Substitutions in a nanobody against an FHA domain-containing protein

The target was an FHA domain-containing protein from an Armatimonadota bacterium, and the sequence used may represent just one domain of it. The site was a surface formed mostly by loops, with a few residues contributed by strands.

Target sequence: MRNDPSDPKRRQELEDTQLLRRALSGEAARQTQAQWATQCTVEVYDVEGNLLEMRTVPAEGLTIGRAADRDLRLPDRTVSRQHARIERVDGRYYLDDTGSLNDTLIDGEPVRGRAQLYDGATLTVGLHQLRITVR

Starting nanobody sequence: QVQLQESGGGLVQAGGSLRLSCAASGSLSSDSRMGWYRQAPGKLRELVAAITSSGGTNYADSVKGRFTISRDNAKNTVYLQMNSLKAEDTAVYYCNARQRVDDYMYLYWGQGTQVTVSS

Folding the sequences together gives this model.
């Protein structure tokens, strides 16, 4: 896979960022802010569209499921006991479906493998909807 | 495995009517529930109406009196008659079916059909 600098930004860096770099030539820098997320917030909605709670994804990640030991517990039979998880890796947030019966959807599409979360995404977990803010 | 196919969407003027259909292929249990959800851009998907195989119905408050859900068990098809349509009814309408198996509720979704209400 390639990471092309027509977005020279890109990412380079990841590691770094540049930040500092911006007084710089017209080509690279701390867009780190666009690539390097510092917070992920989850708004949890019921089937009627009522906001049930808001959570910030902690550094160790957020497990989602019907089981009582999940960080975000959704006690609905359309939700698997160990349904999904959100984790932070290298400054980005990812969603992983951990073997759910009814899939986990991002904006209507089933998650395959580990998928990067983006600002404004809506997850579907059973009959619940989770609105994601990444900044 | 159950597959759902919606039809009947389209463009309609405010005050008009549309009838949506959703045919299910595959086996739904006798205690299954079918229904319709809708989603407008930037909004969450919301329940519109649901019906059990025995004919019990449930409607969102925003559509009561204007929409009627019905079910033909022989054709395994659910219908949504939408009358007195308003601009805020504009959305993609999704057929849904659910049935309980042991400790789980299986969910099935159609691909969606667009309804656009012009003013």
């Amino acid at each position: 896979m390639r990471n092309d600098p027509s977005d020279p930004k890109r990412r380079q860096e990841l590691e770094d960022t540049q930040l500092l770099r911006r007084a710089l030539s017209g080509e690279a820098a701390r867009q780190t802010q666009a690539q390097w997320a510092t917070q992920c917030t989850v708004e949890v909605y019921d089937v009627e569209g009522n906001l049930l709670e808001m959570r910030t994804v902690p550094a160790e990640g957020l497990t989602i499921g019907r089981a009582a030991d999940r960080d975000l517990r959704l006690p609905d039979r359309t939700v698997s006991r160990q349904h999904a998880r959100i984790e932070r890796v290298d400054g980005r947030y990812y969603l992983d479906d951990t073997g759910s019966l009814n899939d986990t959807l991002i904006d209507g599409e089933p998650v395959r493998g580990r998928a990067q979360l983006y600002d404004g995404a809506t997850l579907t977990v059973g009959l619940h909807q989770l609105r994601i803010t990444v900044r | 495995q159950v597959q759902l196919q919606e039809s009947g969407g389209g463009l309609v003027q405010a005050g008009g009517s549309l009838r949506l259909s959703c045919a299910a292929s595959g086996s739904l249990s006798s205690d299954s529930r079918m229904g319709w959800y809708r989603q407008a851009p930037g909004k969450l998907r919301e329940l519109v109406a649901a019906i059990t195989s025995s004919g019990g119905t449930n409607y969102a408050d925003s559509v009561k009196g204007r929409f009627t859900i019905s079910r033909d068990n022989a054709k395994n098809t659910v219908y949504l008659q939408m009358n007195s349509l308003k601009a805020e009814d504009t959305a993609v309408y999704y057929c849904n079916a659910r049935q309980r198996v042991d400790d789980y509720m299986y969910l099935y979704w159609g691909q969606g059909t667009q309804v656009t209400v012009s003013s």

Residues are numbered sequentially along each chain, without an antibody numbering scheme. All structures and binding outcomes here were predicted from models of the complex, and none was measured.

The starting nanobody met the target largely through CDR3, its third hypervariable loop, which lay against the target's Arg66, Arg77, Thr78, Leu101, Asn102, Gly126 and Leu127. Framework residues Leu44 and Arg45 reached the strands around the target's Tyr45 and Gln129. Each candidate carried one substitution in the nanobody and was compared with the template, meaning the best design up to that point.

Predicted affinity after changing tyrosine 104 to arginine turned out far lower. This CDR3 tyrosine had packed against the target's Leu101, whereas the arginine candidate could not be placed on the target with confidence. The target's Arg66, Arg77 and Arg81 lay nearby, so repulsion between positive charges was a plausible cause. The starting design remained the template.

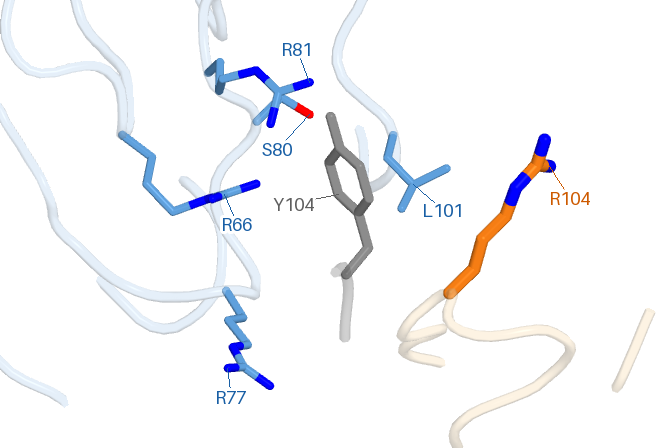
Tyrosine 104 to arginine, laid onto the earlier pose, with the old side chain in gray, the new one in orange and the target's Arg66, Arg77, Ser80, Arg81 and Leu101 in blue. In every panel, a dashed line is a polar contact in that particular model; the description keeps to bonds found in a majority of the models.

For the tyrosine 106 to arginine candidate, computed affinity rose relative to the template. The tyrosine, also in CDR3, had rested on the target's Leu101. Arginine kept that packing and added a hydrogen bond to the Leu101 backbone. Its flexible stem can lie along a hydrophobic neighbor, and it may have fitted here more easily than a rigid ring. This candidate became the template.

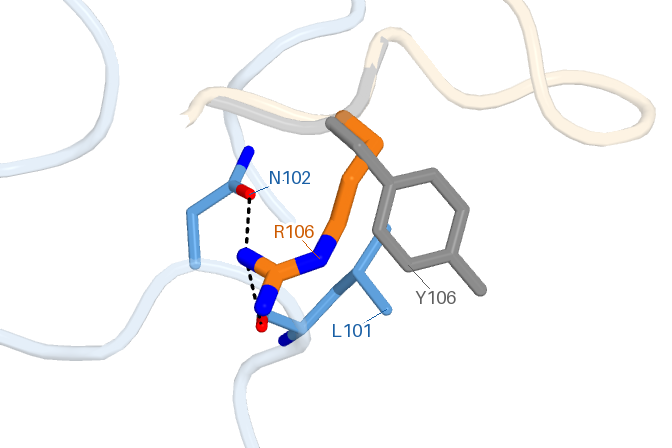
Tyrosine 106 to arginine, beside the target's Leu101 and Asn102.

Changing leucine 107 to tyrosine shifted predicted binding very unfavorably. This CDR3 leucine had nestled among the target's Thr78, Asn102, Gly126 and Leu127, with its backbone hydrogen-bonded to Asn102. With tyrosine, no reliable binding arrangement emerged. A longer ring with a polar tip probably could not fit the space that leucine filled, and Leu107 stayed.

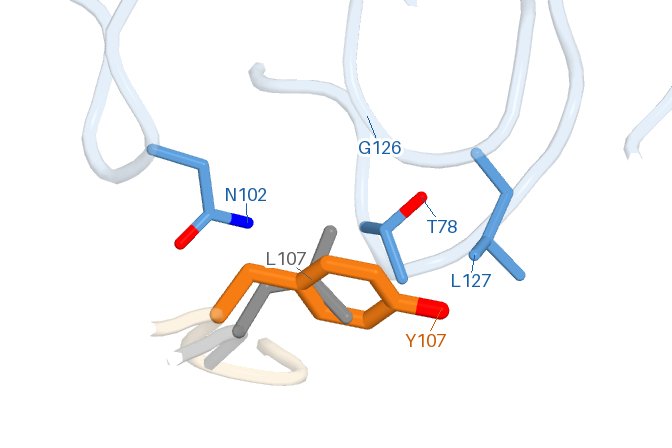
Leucine 107 to tyrosine, among the target's Thr78, Asn102, Gly126 and Leu127.

Modeled affinity following the substitution of methionine 105 to tyrosine was higher. Both residues packed on the target's Arg77 and Thr78, and both used their backbone to hydrogen-bond with the Arg77 backbone and with Asn102. The new contacts appeared outside CDR3, where the nanobody's framework Leu47 packed on the target's Val47 and formed a backbone-to-backbone hydrogen bond with it. The nanobody may have settled differently as a whole, but the local contacts did not explain the gain. Tyr105 joined Arg106 in the template.

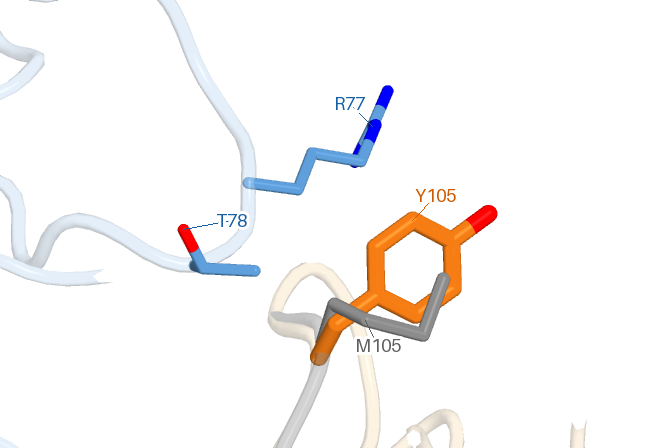
Methionine 105 to tyrosine, next to the target's Arg77 and Thr78.

With tyrosine 104 changed to glutamine, expected affinity for the target rose. In this template the tyrosine had packed on the target's Ser80 and Leu101. Glutamine preserved that packing and added a hydrogen bond to Ser80. A neutral amide can both donate and accept hydrogen bonds without bringing charge toward the nearby arginines, which likely suited this polar patch. The template now carried Gln104, Tyr105 and Arg106.

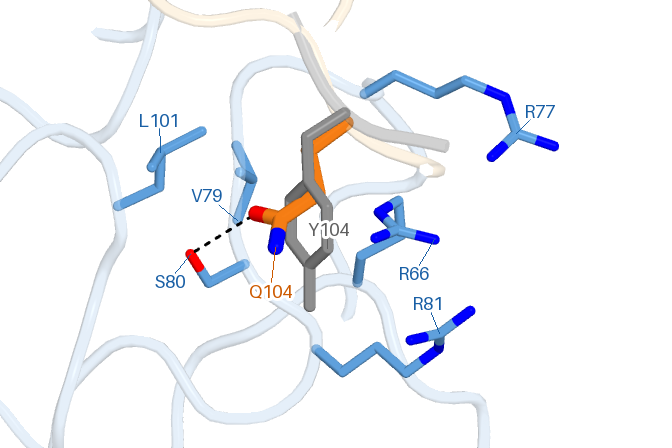
Tyrosine 104 to glutamine, surrounded by the target's Arg66, Arg77, Val79, Ser80, Arg81 and Leu101.

Arginine 106 to lysine, when placed in the template, left predicted binding about where it was. By this stage Arg106 only packed on the target's Leu101, without its earlier hydrogen bond. Lysine packed there too and bonded to the Leu101 backbone. Elsewhere, the nanobody's Leu44 lost contact with the target's Arg131, and its Asp103 lost a backbone hydrogen bond to Arg77. The two long, flexible side chains appeared interchangeable, and arginine was kept.

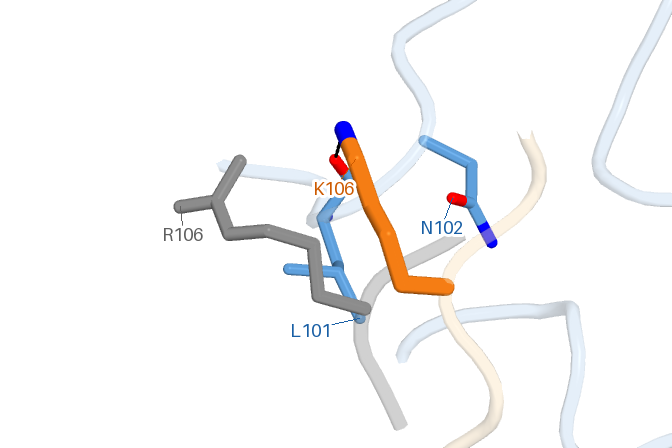
Arginine 106 to lysine, beside the target's Leu101 and Asn102.

Computed affinity after changing arginine 98 to histidine was essentially unchanged. This residue, early in CDR3, had only grazed the target's Thr78. Histidine brushed Thr78 and Leu127, while the nanobody's Val101 gained packing on the target's Leu101. Such light contact suggested that the arginine itself supplied little direct grip. The template did not change.

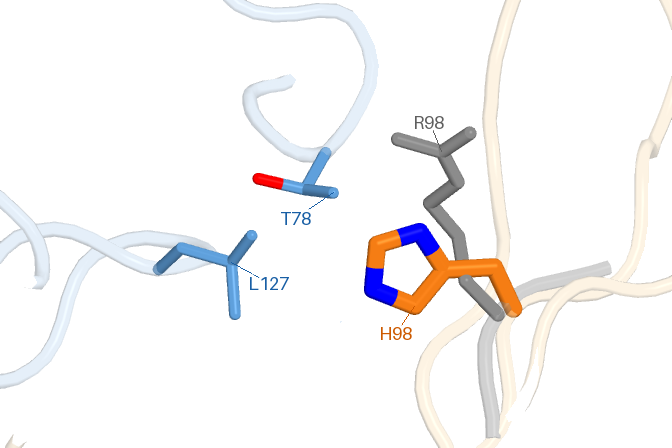
Arginine 98 to histidine, near the target's Thr78 and Leu127.

For the leucine 107 to alanine candidate, predicted affinity fell sharply. The backbone hydrogen bond to the target's Asn102 survived, but the packing on Thr78, Asn102, Gly126 and Leu127 disappeared. In the framework, Tyr37 also lost the target's Leu127, and Leu44 lost Arg131. Alanine's methyl group presumably left the hollow unfilled. Together with the tyrosine result, this pointed to a narrow size requirement, and leucine was retained.

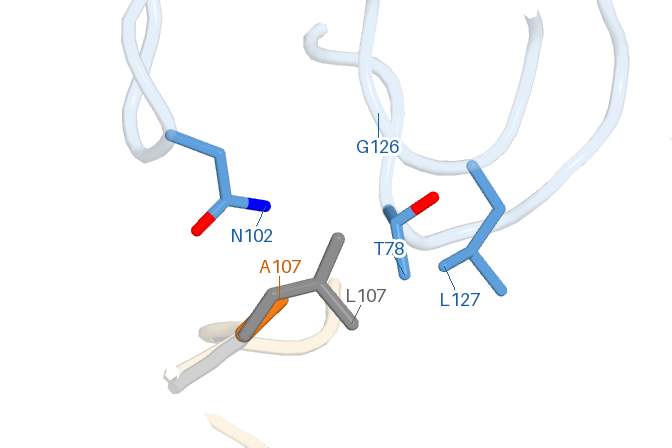
Leucine 107 to alanine, among the target's Thr78, Asn102, Gly126 and Leu127.

Substituting glutamine 104 to arginine moved modeled binding strongly in the unfavorable direction. Arginine still packed on the target's Leu101 but gave up both the hydrogen bond and the packing with Ser80. The nanobody shifted on the target, separating its Leu47 from the target's Val47 and its Leu44 from Arg131. Arginine had now fared badly here in two backgrounds, consistent with a long, positive side chain being unwelcome beside the target's arginines. Gln104 stayed.

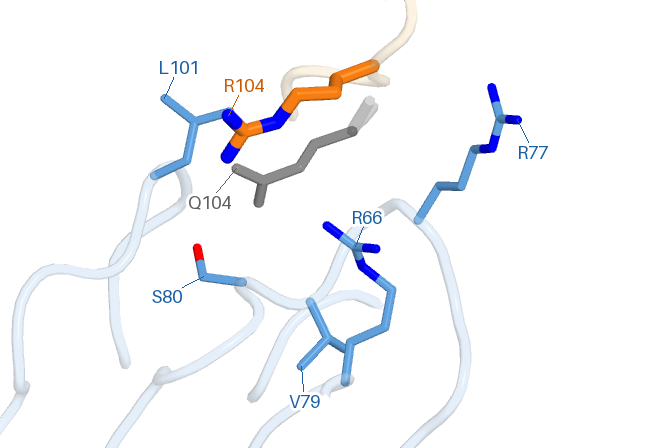
Glutamine 104 to arginine, with the target's Arg66, Arg77, Val79, Ser80 and Leu101.

Expected affinity following the change of aspartate 103 to tryptophan turned out much lower. This CDR3 aspartate had formed a salt bridge with the target's Arg66 and a backbone hydrogen bond to Arg77. The tryptophan candidate found no convincing position on the target. It removed a negative charge and added a bulky ring at once, so either could have been responsible. It was set aside.

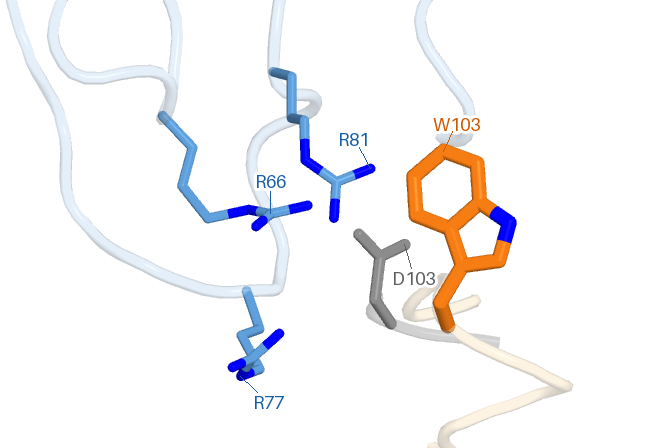
Aspartate 103 to tryptophan, laid onto the earlier pose near the target's Arg66, Arg77 and Arg81.

When aspartate 103 was changed to asparagine, predicted affinity fell steeply. Again the model gave no dependable complex. Asparagine has nearly the size and shape of aspartate but is neutral, so it cannot form the salt bridge with the target's Arg66. This close comparison implied that the negative charge itself mattered, and Asp103 remained in the template.

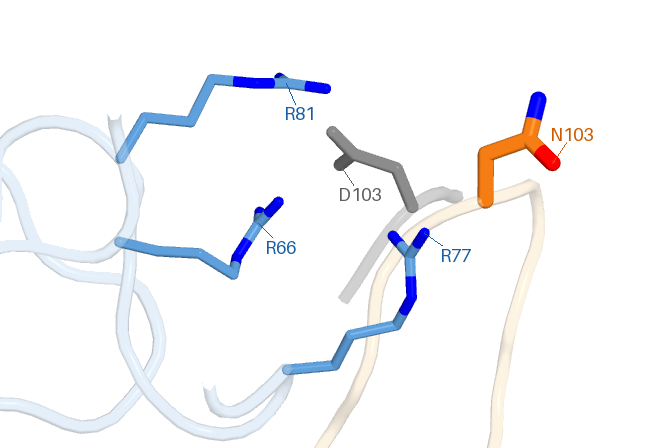
Aspartate 103 to asparagine, laid onto the earlier pose near the target's Arg66, Arg77 and Arg81.

Serine 54 to glycine left computed binding about level with the template. This position lay in CDR2, and neither residue made a persistent contact with the target. Removing the small side chain therefore probably cost the interface nothing and offered it nothing. Serine was kept.

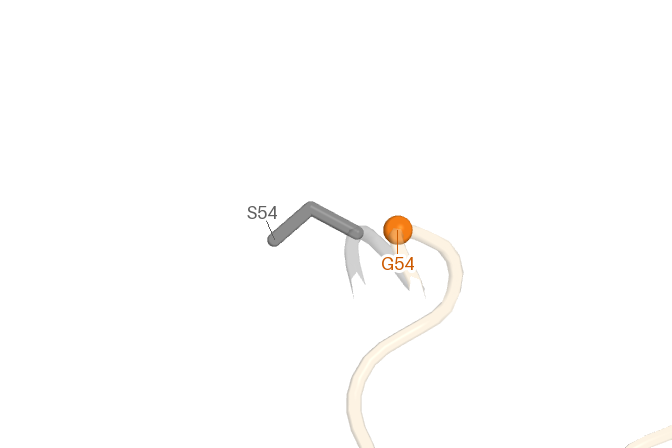
Serine 54 to glycine, with no target residue close enough to be drawn.

Modeled affinity after changing glutamine 104 to asparagine came out about the same. The shorter amide lost the target's Ser80, hydrogen-bonded to Arg66 instead and still packed on Leu101. The nanobody's Asp103 gained a backbone hydrogen bond to Arg66, while its Arg100 came close to the like-charged Arg77 of the target. A neutral amide thus seemed able to use either polar partner. With no clear advantage to the change, glutamine stayed.

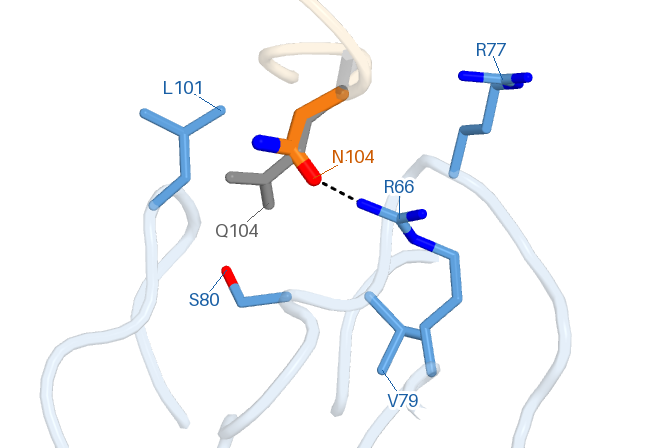
Glutamine 104 to asparagine, with the target's Arg66, Arg77, Val79, Ser80 and Leu101.

For the arginine 106 to leucine candidate, predicted affinity stayed roughly level. Leucine packed on the target's Leu101 as arginine had, and the nanobody's Gln104 gained a hydrogen bond to the target's Arg66. Leucine has neither a charge nor a side chain that can hydrogen-bond, so neither appeared necessary here. What arginine, lysine and leucine shared, unlike the original tyrosine, was an aliphatic stretch to lay against Leu101. The template kept Arg106.

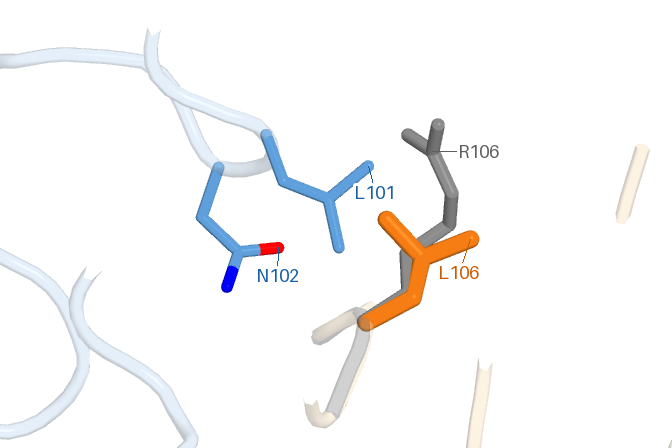
Arginine 106 to leucine, beside the target's Leu101 and Asn102.

Glutamine 104 to tryptophan, when placed in the template, shifted expected binding very unfavorably. Tryptophan packed on the target's Leu101 but lost the contacts with Ser80. The framework suffered too, as Tyr37 lost the target's Leu127 and Leu47 lost its packing and hydrogen bond with Val47. The large ring may have prevented the loop and framework from seating together, which would fit the preference for compact amides over tyrosine and arginine. Gln104 was retained.

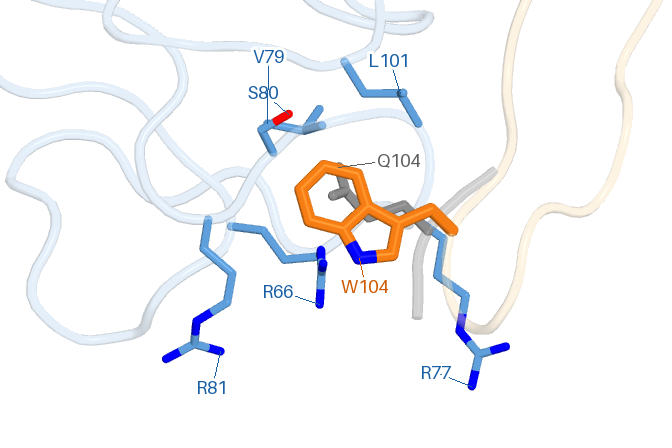
Glutamine 104 to tryptophan, surrounded by the target's Arg66, Arg77, Val79, Ser80, Arg81 and Leu101.

Computed affinity following the substitution of tyrosine 105 to aspartate was little changed. Like tyrosine, aspartate packed on the target's Arg77 and kept the backbone hydrogen bonds to Arg77 and Asn102. Elsewhere, the nanobody's Arg98 gained a salt bridge with the target's Asp76 and packing on Thr78. On the other hand, its Arg100 approached the like-charged Arg77, and its Asp103 lost the backbone hydrogen bond to that residue. These changes may have balanced out, and the tolerance for such different side chains suggested that position 105 worked largely through its backbone. Tyrosine stayed.

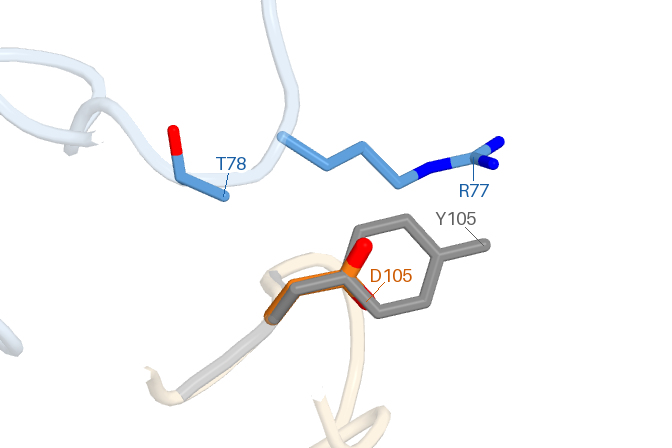
Tyrosine 105 to aspartate, next to the target's Arg77 and Thr78.

With arginine 98 changed to aspartate, predicted affinity dropped a long way. No trustworthy placement on the target was found, although the arginine had only skimmed the target's Thr78 and histidine had been tolerated. That faint contact did not explain the loss. A negative charge might have been repelled by the target's Asp76, or might have disturbed the shape of CDR3. The template kept Arg98.

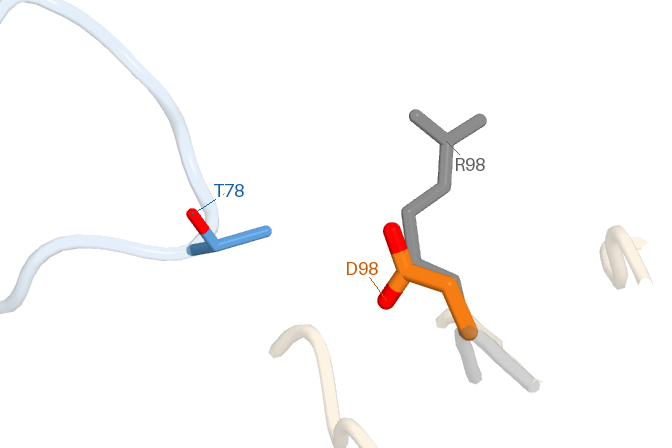
Arginine 98 to aspartate, laid onto the earlier pose near the target's Thr78.

The best design overall carried tyrosine 104 to glutamine, methionine 105 to tyrosine and tyrosine 106 to arginine. It was predicted to bind far better than the starting nanobody, and its interface was modeled with confidence.

Final nanobody sequence: QVQLQESGGGLVQAGGSLRLSCAASGSLSSDSRMGWYRQAPGKLRELVAAITSSGGTNYADSVKGRFTISRDNAKNTVYLQMNSLKAEDTAVYYCNARQRVDDQYRLYWGQGTQVTVSS

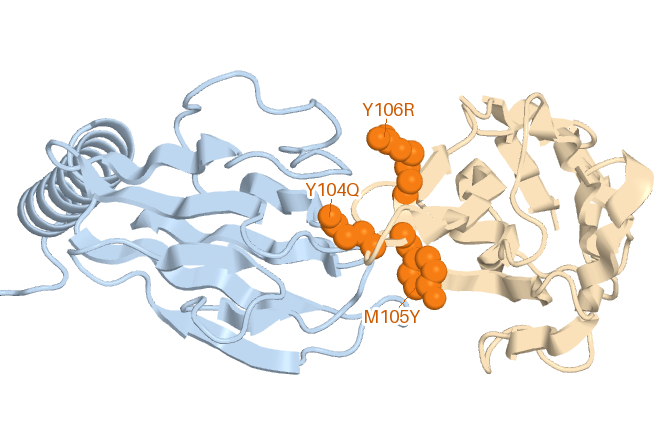
The whole final complex, with the target in pale blue, the nanobody in pale orange and the side chains that differ from the start as orange spheres.

Against this target, the predictions favored an interface carried by nanobody positions 103 to 107. Position 103 needed a negative charge facing the target's Arg66, and position 107 needed a leucine-sized hydrophobic side chain among Thr78, Asn102, Gly126 and Leu127. Position 104 did best with a neutral amide that could hydrogen-bond to Ser80 or Arg66. Position 105 supplied backbone hydrogen bonds to Arg77 and Asn102, with tyrosine preferred to methionine and aspartate comparable to tyrosine. Position 106 favored a non-aromatic side chain against Leu101, whether charged or not. Framework residues Tyr37, Leu44, Arg45, Leu47 and Trp109, which were never substituted, extended the interface over the target's Tyr45, Val47, Leu127, Gln129 and Arg131. The changes the predictions most disfavored were removing the charge at 103, placing arginine or tryptophan at 104, moving to a much smaller or larger side chain at 107, and putting aspartate at 98.